Biochemist: The target is the N-terminal MTTase domain of tRNA-2-methylthio-N(6)-dimethylallyladenosine synthase from Pelodictyon phaeoclathratiforme: NTFYIHTFGCQMNQADSATITSLLQQAGYVAAESEDRAGIILLNTCAVRENAVDRIEHYLQHLQGLKKRDKRLIVGILGCIPQHQREEMFATSPAIDLLAGPDTYRTLPQLIEQARS

The starting design is a 71-residue minibinder: SADEQEKYFLMAKLKKRVLKEGEKSMSKKEITRASKIVFDIFMPQPLEKFKKMYEEESDEIIKNALEEAKQ

A model of the two together, with the target as the first chain:
């Protein structure tokens, strides 16, 4: 139950990542110091411009490699980028296990458990 | 909605099958195309039909998507 949040974008996204971290810690999850030590990796994509999508996709390719070594690894895309962009990333990246917008962050523990089953 | 969320979880399982079945013989670009083909077939369907197709047609749909993606 260790997690790592990879935050894309500016200082505003860092504040969102701190909120998500607090929510997960209150639910009993433990923040990992690096992605290598996490069983759950969450990408915070709030306030990300179009030109950052390539960076996210490159990172998703990296995570697909990690999932080959650890089949239990859970990868989620968080944030408020337009829904059609989130759906396109989900459709084209096998690494992504779950999606969550800001209105559903409180249910992240449930989403994680559904992705594991 | 709960229906949409369940469809995404089932779709994630379909994507894992596409990756597993294609990874030994196909490029990442071809696997990406196959995933998109499967997504476009399943996700427009309402949950009841999605589940029926998932149970009854997944093997054929994935096989056809992998073949189409090689072209």

How does it sit on the target?

Structural biologist: Every structure and effect here is predicted, with no measurements involved. On binder helix 1, Tyr8, Met11, Ala12 and Lys15 gather around target Phe90, while Gln5 and Phe9 lie against target Leu111. From helix 2, Thr32 meets target Thr92, and Phe39 rests on target Phe90 and Ala91. This design is our first template, meaning the best so far, on which each new design is built.

Biochemist: How does K13Y+K15L+F39R affect affinity?

Structural biologist: Predicted affinity decreases. In the template, binder Lys15 hydrogen-bonds to the backbone of target Phe90, Ser93 and Ile96, which a leucine side chain cannot do. F39R puts a charge into a nonpolar contact, while binder Lys13 only grazes target Ser117. The variant has no reliable bound model, so any explanation is an inference from the old contacts.

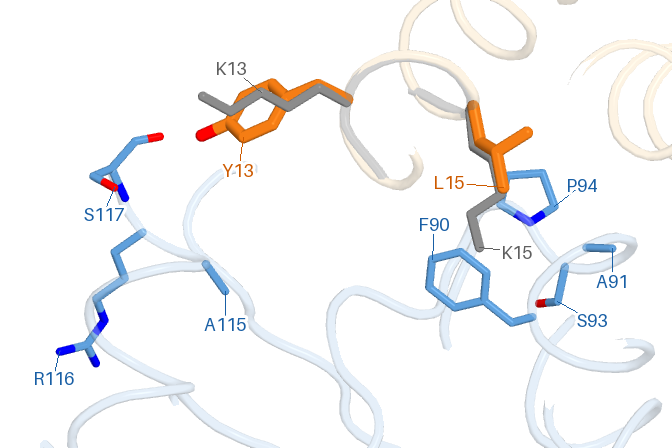
K15L and K13Y overlaid on the template's pose, with old side chains gray, new ones orange, and target residues, including Phe90, Pro94 and Ser117, blue. Each close-up shows one of several predicted models, with close polar atoms joined by dashes; the text counts only contacts that most of the models share.

Biochemist: Would you class binding with Q5F+M11G+T32G as increased, decreased or unchanged?

Structural biologist: Decreased, by prediction, with no clear placement. The glycines remove side chains that touch target Phe90 and Thr92, and glycine also tends to destabilize helices. Those changes could mask whatever the new phenylalanine does near target Leu111.

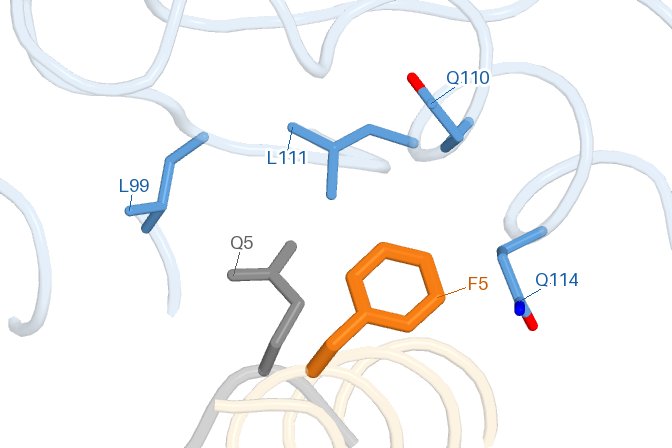
Q5F beside target Leu99, Leu111 and Gln114.

Biochemist: Is binding gained or reduced with Y8S+K15V?

Structural biologist: Reduced in the prediction, and the pose is uncertain. Binder Tyr8 hydrogen-bonds to target Glu87 and lies against target Phe90 and Leu99. Serine keeps a hydroxyl but lacks the ring and the reach, and valine cannot replace the lysine's hydrogen bonds. Either loss might be enough.

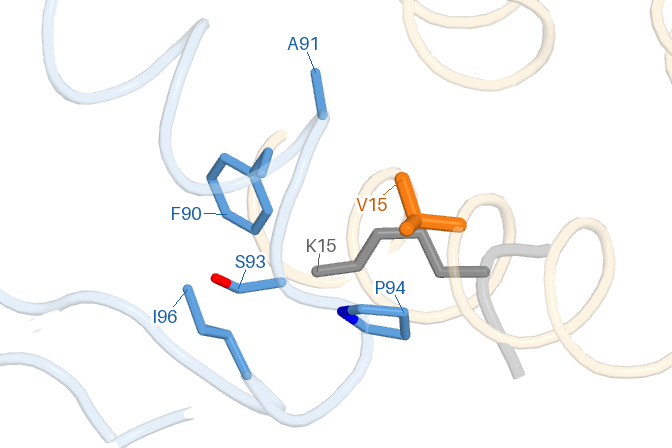
K15V beside target Phe90, Ser93 and Ile96.

Biochemist: Does E4L+K16M bind more tightly or more loosely than the template?

Structural biologist: Far more tightly, as modelled, and it becomes the template. Binder Lys16 forms a salt bridge with target Asp97 but sits close to the positive charge of target Lys67. Methionine gives up the bridge and packs against that lysine, plausibly trading repulsion for nonpolar contact. Binder Lys36 also gains contact with target Ala91, and binder Phe39 with target Glu87.

Neither glutamate nor leucine at binder position 4 holds a steady contact. That makes K16M easier to rationalize, but the two mutations are never separated.

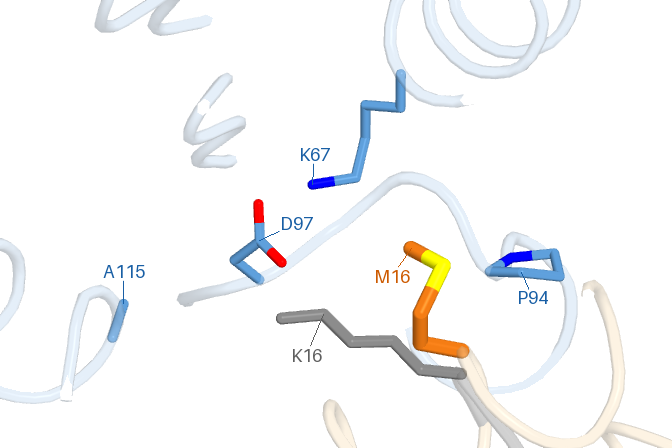
K16M beside target Lys67 and Asp97.

Biochemist: Does M11R+A12V+I31V cost us any binding?

Structural biologist: Yes, a great deal is predicted to be lost, and no dependable pose emerges. Binder Met11 and Ala12 both touch target Phe90, so arginine brings charge to an aromatic patch while branched valine may crowd it. Binder Ile31 only brushes target Pro94.

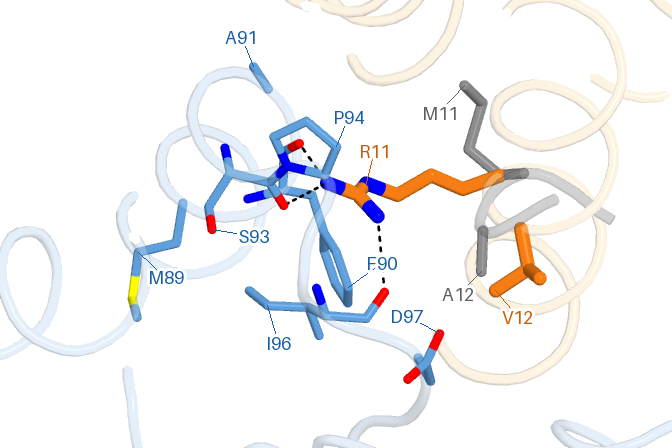
A12V and M11R beside target Phe90 and Asp97.

Biochemist: What is the effect of M11F+T32A+E57K on affinity?

Structural biologist: Computed affinity increases greatly, and all three mutations pass into the template. Binder Phe11 keeps the methionine's contact with target Phe90 and adds target Ala91, so the ring may cover this patch more fully. Binder Ala32 still touches target Thr92. Position 57, on binder helix 3, makes no lasting contact before or after.

Elsewhere, binder Lys36 gains packing and a salt bridge with target Glu88, and binder Lys15 settles against target Ser93. Binder Phe9 and Ala12 lose contact with target Ala115 and Asp97, respectively, and binder Lys13 loses a hydrogen bond to the backbone of target Ser117. The credit belongs to the combination.

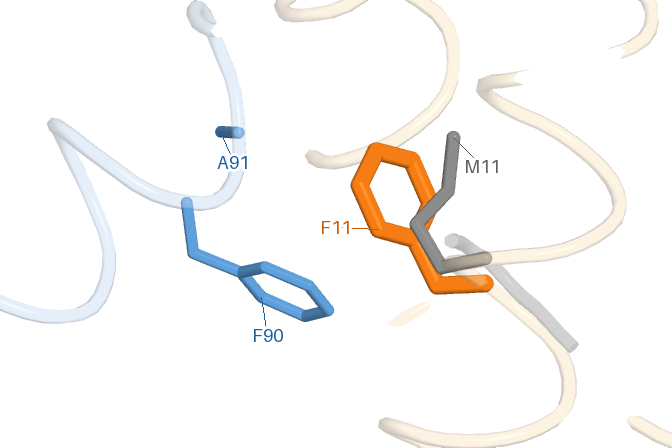
M11F beside target Phe90 and Ala91.

Biochemist: Is binding increased, decreased or unchanged with F11Y+K36H?

Structural biologist: Sharply decreased, the prediction says, leaving no trustworthy complex. Tyrosine adds a hydroxyl near target Phe90 and Ala91, where it may lack a partner. Histidine is shorter than lysine and mostly neutral, so it probably cannot maintain the salt bridge to target Glu88.

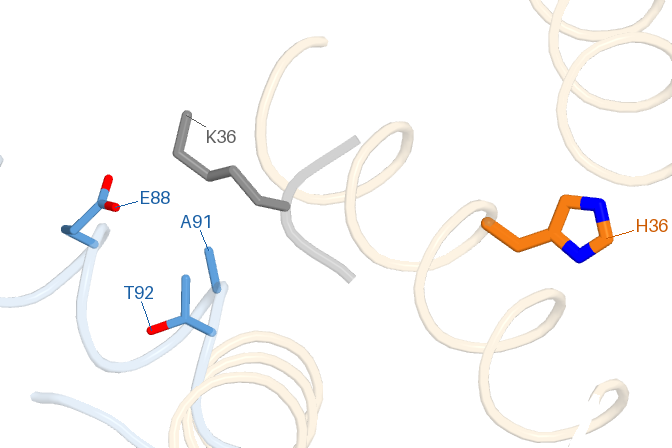
K36H overlaid on the template's pose, beside target Glu88 and Thr92.

Biochemist: Does F11M+A12S+Y54F gain or reduce binding?

Structural biologist: Neither; predicted binding is about the same, and the template stays. Binder Met11 keeps target Phe90 but loses Ala91, and binder Ser12 touches target Asp97 instead of Phe90. Position 54, on binder helix 3, has no steady contact either way. The salt bridge to target Glu88 disappears, while binder Phe9, Leu19 and Lys28 pick up target Ala115, Gln64 and Gln61, respectively. These shifts may offset each other, but neither the ring at position 11 nor that bridge looks indispensable.

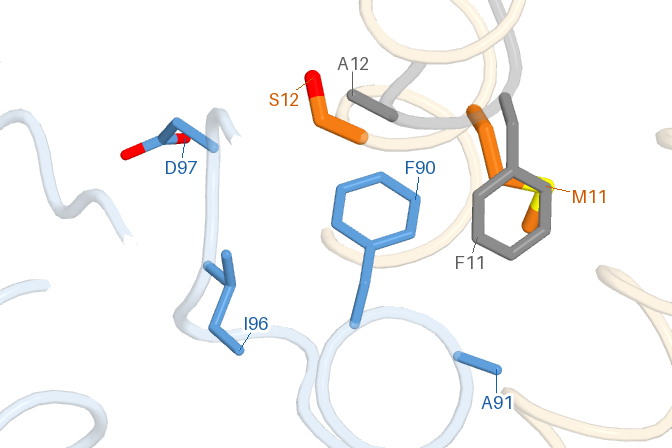
A12S and F11M beside target Phe90, Ala91 and Asp97.

Biochemist: Is F9S+K36I a tighter or looser binder than the template?

Structural biologist: Much looser, by computation, with its position unresolved. Serine removes the ring that lies against target Gln114. Isoleucine removes the charge that pairs with target Glu88, and its branched shape may fit poorly beside target Thr92.

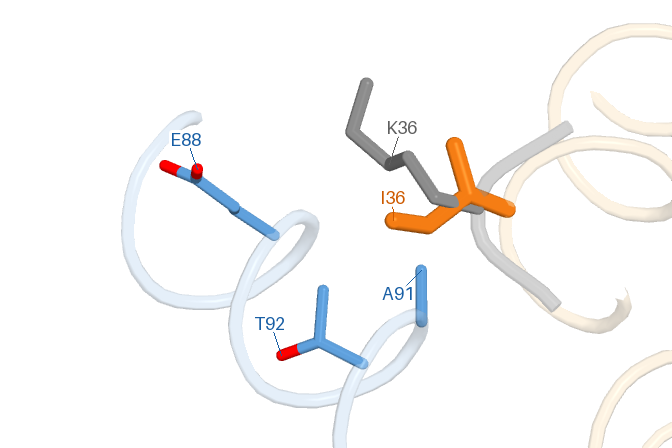
K36I beside target Glu88, Ala91 and Thr92.

Biochemist: Is there any cost to K15F+K36Y+F39L?

Structural biologist: Yes, a large predicted loss, with no settled pose. Both binder lysines become aromatics, removing the ammonium groups that engage the target's backbone and its Glu88. Leucine also offers less surface than phenylalanine to target Glu87 and Ala91. Added rings apparently do not make up for these losses.

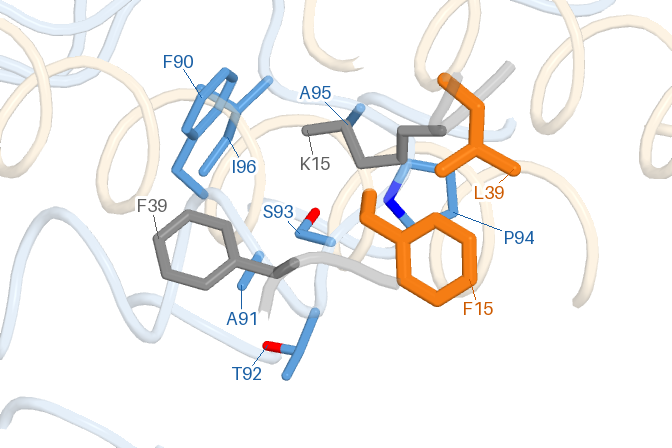
K15F and F39L overlaid on the template's pose, beside target Phe90, Ala91 and Pro94.

Biochemist: How do you evaluate the effect of Y8M+E23Q+F39N on affinity?

Structural biologist: Expected affinity drops steeply, and the docking is uncertain. Binder Tyr8 and Phe39 both contact target Glu87, and this design loses both rings and the tyrosine's hydroxyl. Neutralizing binder Glu23 also removes its salt bridge to target Lys68. Any of these could contribute.

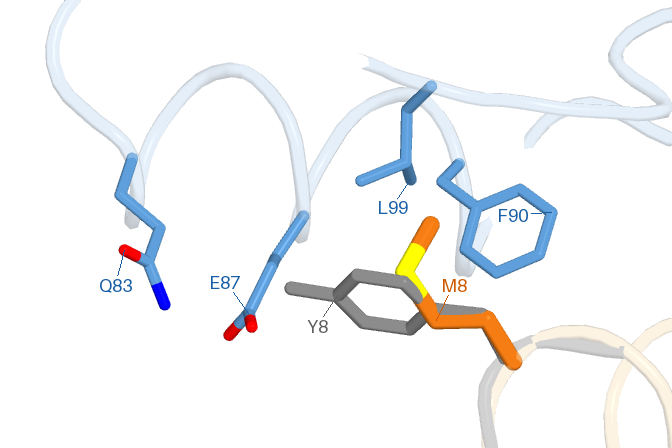
Y8M overlaid on the template's pose, beside target Glu87, Phe90 and Leu99.

Biochemist: How would you classify binding with Q5R+Y8S+L19I?

Structural biologist: Greatly decreased in the model, which cannot place the binder reliably. Serine again strips the ring from binder position 8, this time with Lys15 intact, strengthening the suspicion that the tyrosine matters. However, arginine near target Leu111 and isoleucine's different branching near target Pro94 may also hurt.

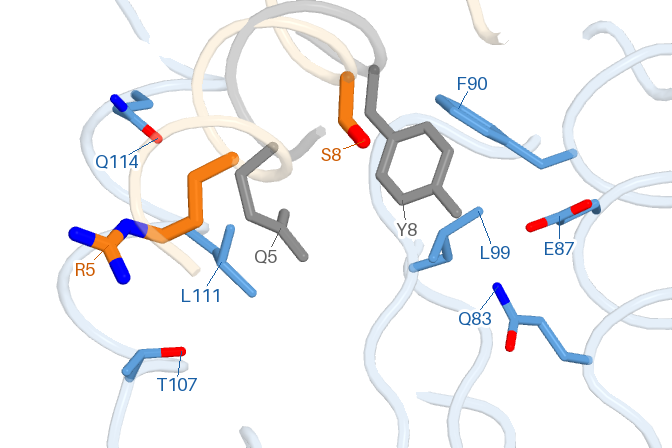
Y8S and Q5R beside target Glu87, Phe90 and Leu111.

Biochemist: With Y8L+A12M, is binding gained or reduced?

Structural biologist: Strongly reduced, as predicted, with no convincing arrangement. Leucine is hydrophobic but cannot hydrogen-bond to target Glu87 through its side chain. Methionine may be too large for the space binder Ala12 occupies beside target Phe90, which would fit serine appearing there in a tolerated design and valine in a much weaker one.

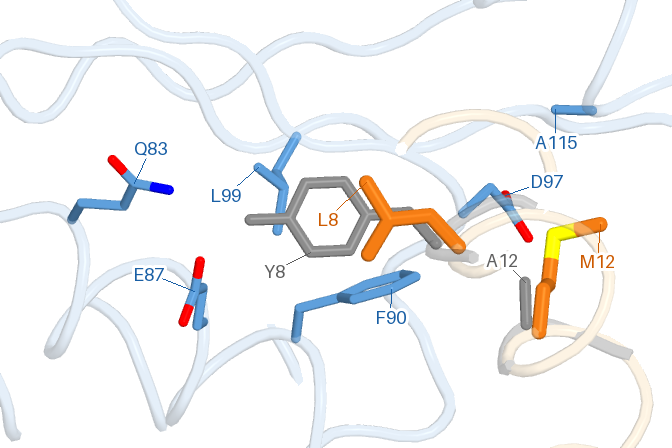
Y8L and A12M beside target Glu87, Phe90 and Asp97.

Biochemist: Does L4P+F11D hold the target more tightly or more loosely?

Structural biologist: Far more loosely, according to the prediction, and the geometry is undetermined. Aspartate would bring a negative charge against target Phe90 and Ala91, where shedding its water is costly. Binder Leu4 only skims target Gln83 and Glu87, but proline could disturb the start of helix 1.

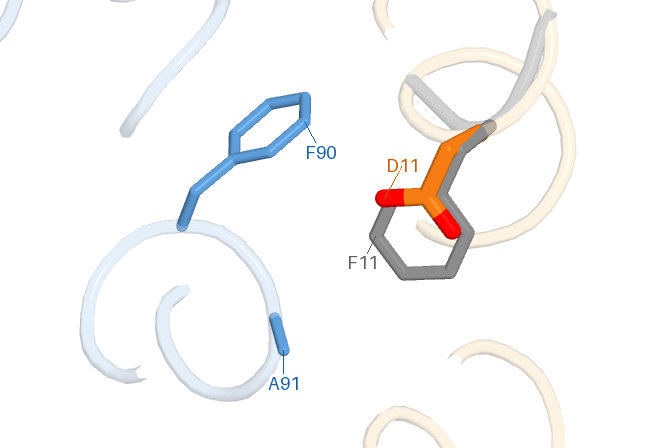
F11D overlaid on the template's pose, beside target Phe90 and Ala91.

Biochemist: Does L4P+F9D+F39I cost anything in binding?

Structural biologist: Yes, computed binding falls heavily, with no credible pose. Alongside the proline, aspartate replaces the binder ring resting on target Gln114, and isoleucine replaces the one on target Glu87 and Ala91. Packing probably suffers on both helices.

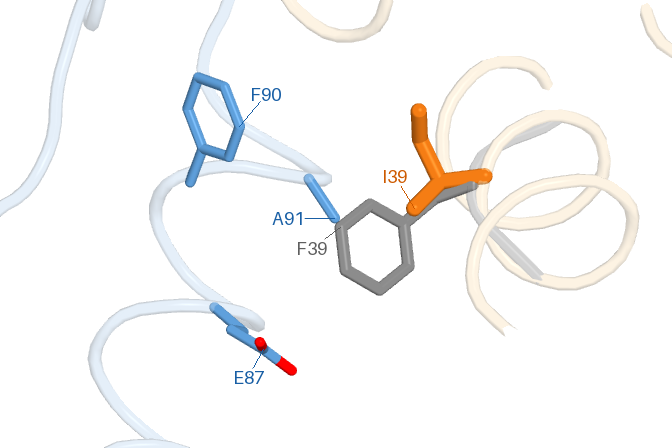
F39I overlaid on the template's pose, beside target Glu87, Phe90 and Ala91.

Biochemist: What does F9S+K15I do to affinity?

Structural biologist: Predicted affinity decreases greatly, and the bound structure is unclear. Binder Lys15 does two jobs: its chain packs along target Phe90, Ser93 and Pro94, and its tip donates hydrogen bonds where the target helix gives way to a loop. Isoleucine could supply only packing. The ring lost beside target Gln114 may add to the damage.

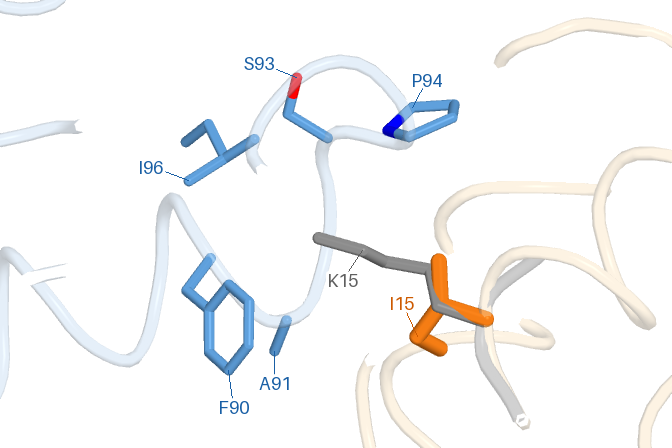
K15I overlaid on the template's pose, beside target Phe90, Ser93 and Pro94.

Biochemist: Does F11Y+K15I+E23V leave binding increased, decreased or unchanged?

Structural biologist: Decreased by a wide margin in the prediction, without a firm placement. The design gives up the lysine's hydrogen bonds and the salt bridge to target Lys68. Both designs with binder Tyr11 fare badly, but each also loses a lysine, so the hydroxyl's own effect is unknown.

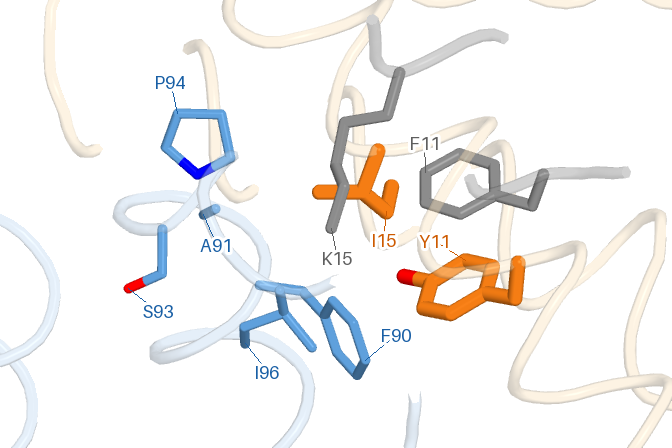
K15I and F11Y beside target Phe90, Ala91 and Ile96.

Biochemist: Is binding gained or reduced with F9L+K15M?

Structural biologist: Greatly reduced, as modelled, with no secure pose. Methionine resembles lysine's long, unbranched chain without the charged tip, which suggests that shape alone is insufficient at binder position 15. The change to leucine beside target Gln114 keeps that from being a clean test.

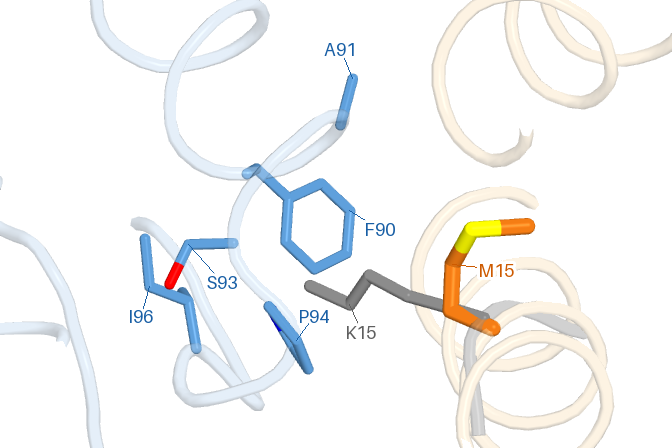
K15M overlaid on the template's pose, beside target Phe90, Ser93 and Ile96.

Biochemist: Which design ranks best overall?

Structural biologist: The one carrying E4L+M11F+K16M+T32A+E57K, which has a confidently modelled interface and is predicted to bind far better than the start: SADLQEKYFLFAKLKMRVLKEGEKSMSKKEIARASKIVFDIFMPQPLEKFKKMYEEKSDEIIKNALEEAKQ

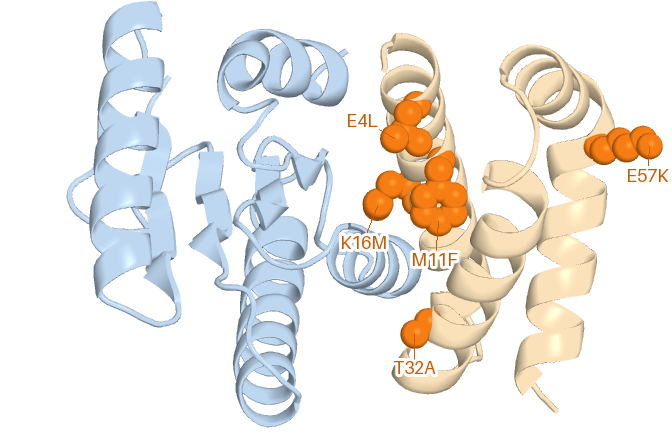
The whole final complex, with the target pale blue, the binder pale orange and the side chains that differ from the start as orange spheres.

Biochemist: What does this target want from a binder?

Structural biologist: The predictions favor nonpolar cover around target Phe90, edged with hydrogen bonds. On binder helix 1, that means Tyr8 reaching target Glu87, phenylalanine or methionine at 11, a small residue at 12, and Lys15 bonding to the backbone of target Phe90, Ser93 and Ile96. They also favor Phe9 against target Gln114 and, together with Leu4, an uncharged Met16 near target Lys67.

On helix 2 of the best design, Phe39 covers target Glu87 and Ala91, Ser35 hydrogen-bonds to the backbone of target Ala91, and Ala32 suffices against target Thr92. Binder Glu23 and Lys36 pair with target Lys68 and Glu88, though the latter bridge can go without an evident net cost.

Since the mutations come in groups, each preference is an inference. With that caution, the predictions argue against replacing binder Tyr8 or Lys15, removing the rings at 9 and 39, adding charge at 11 or bulk at 12, and putting glycine or proline into the contacting helices.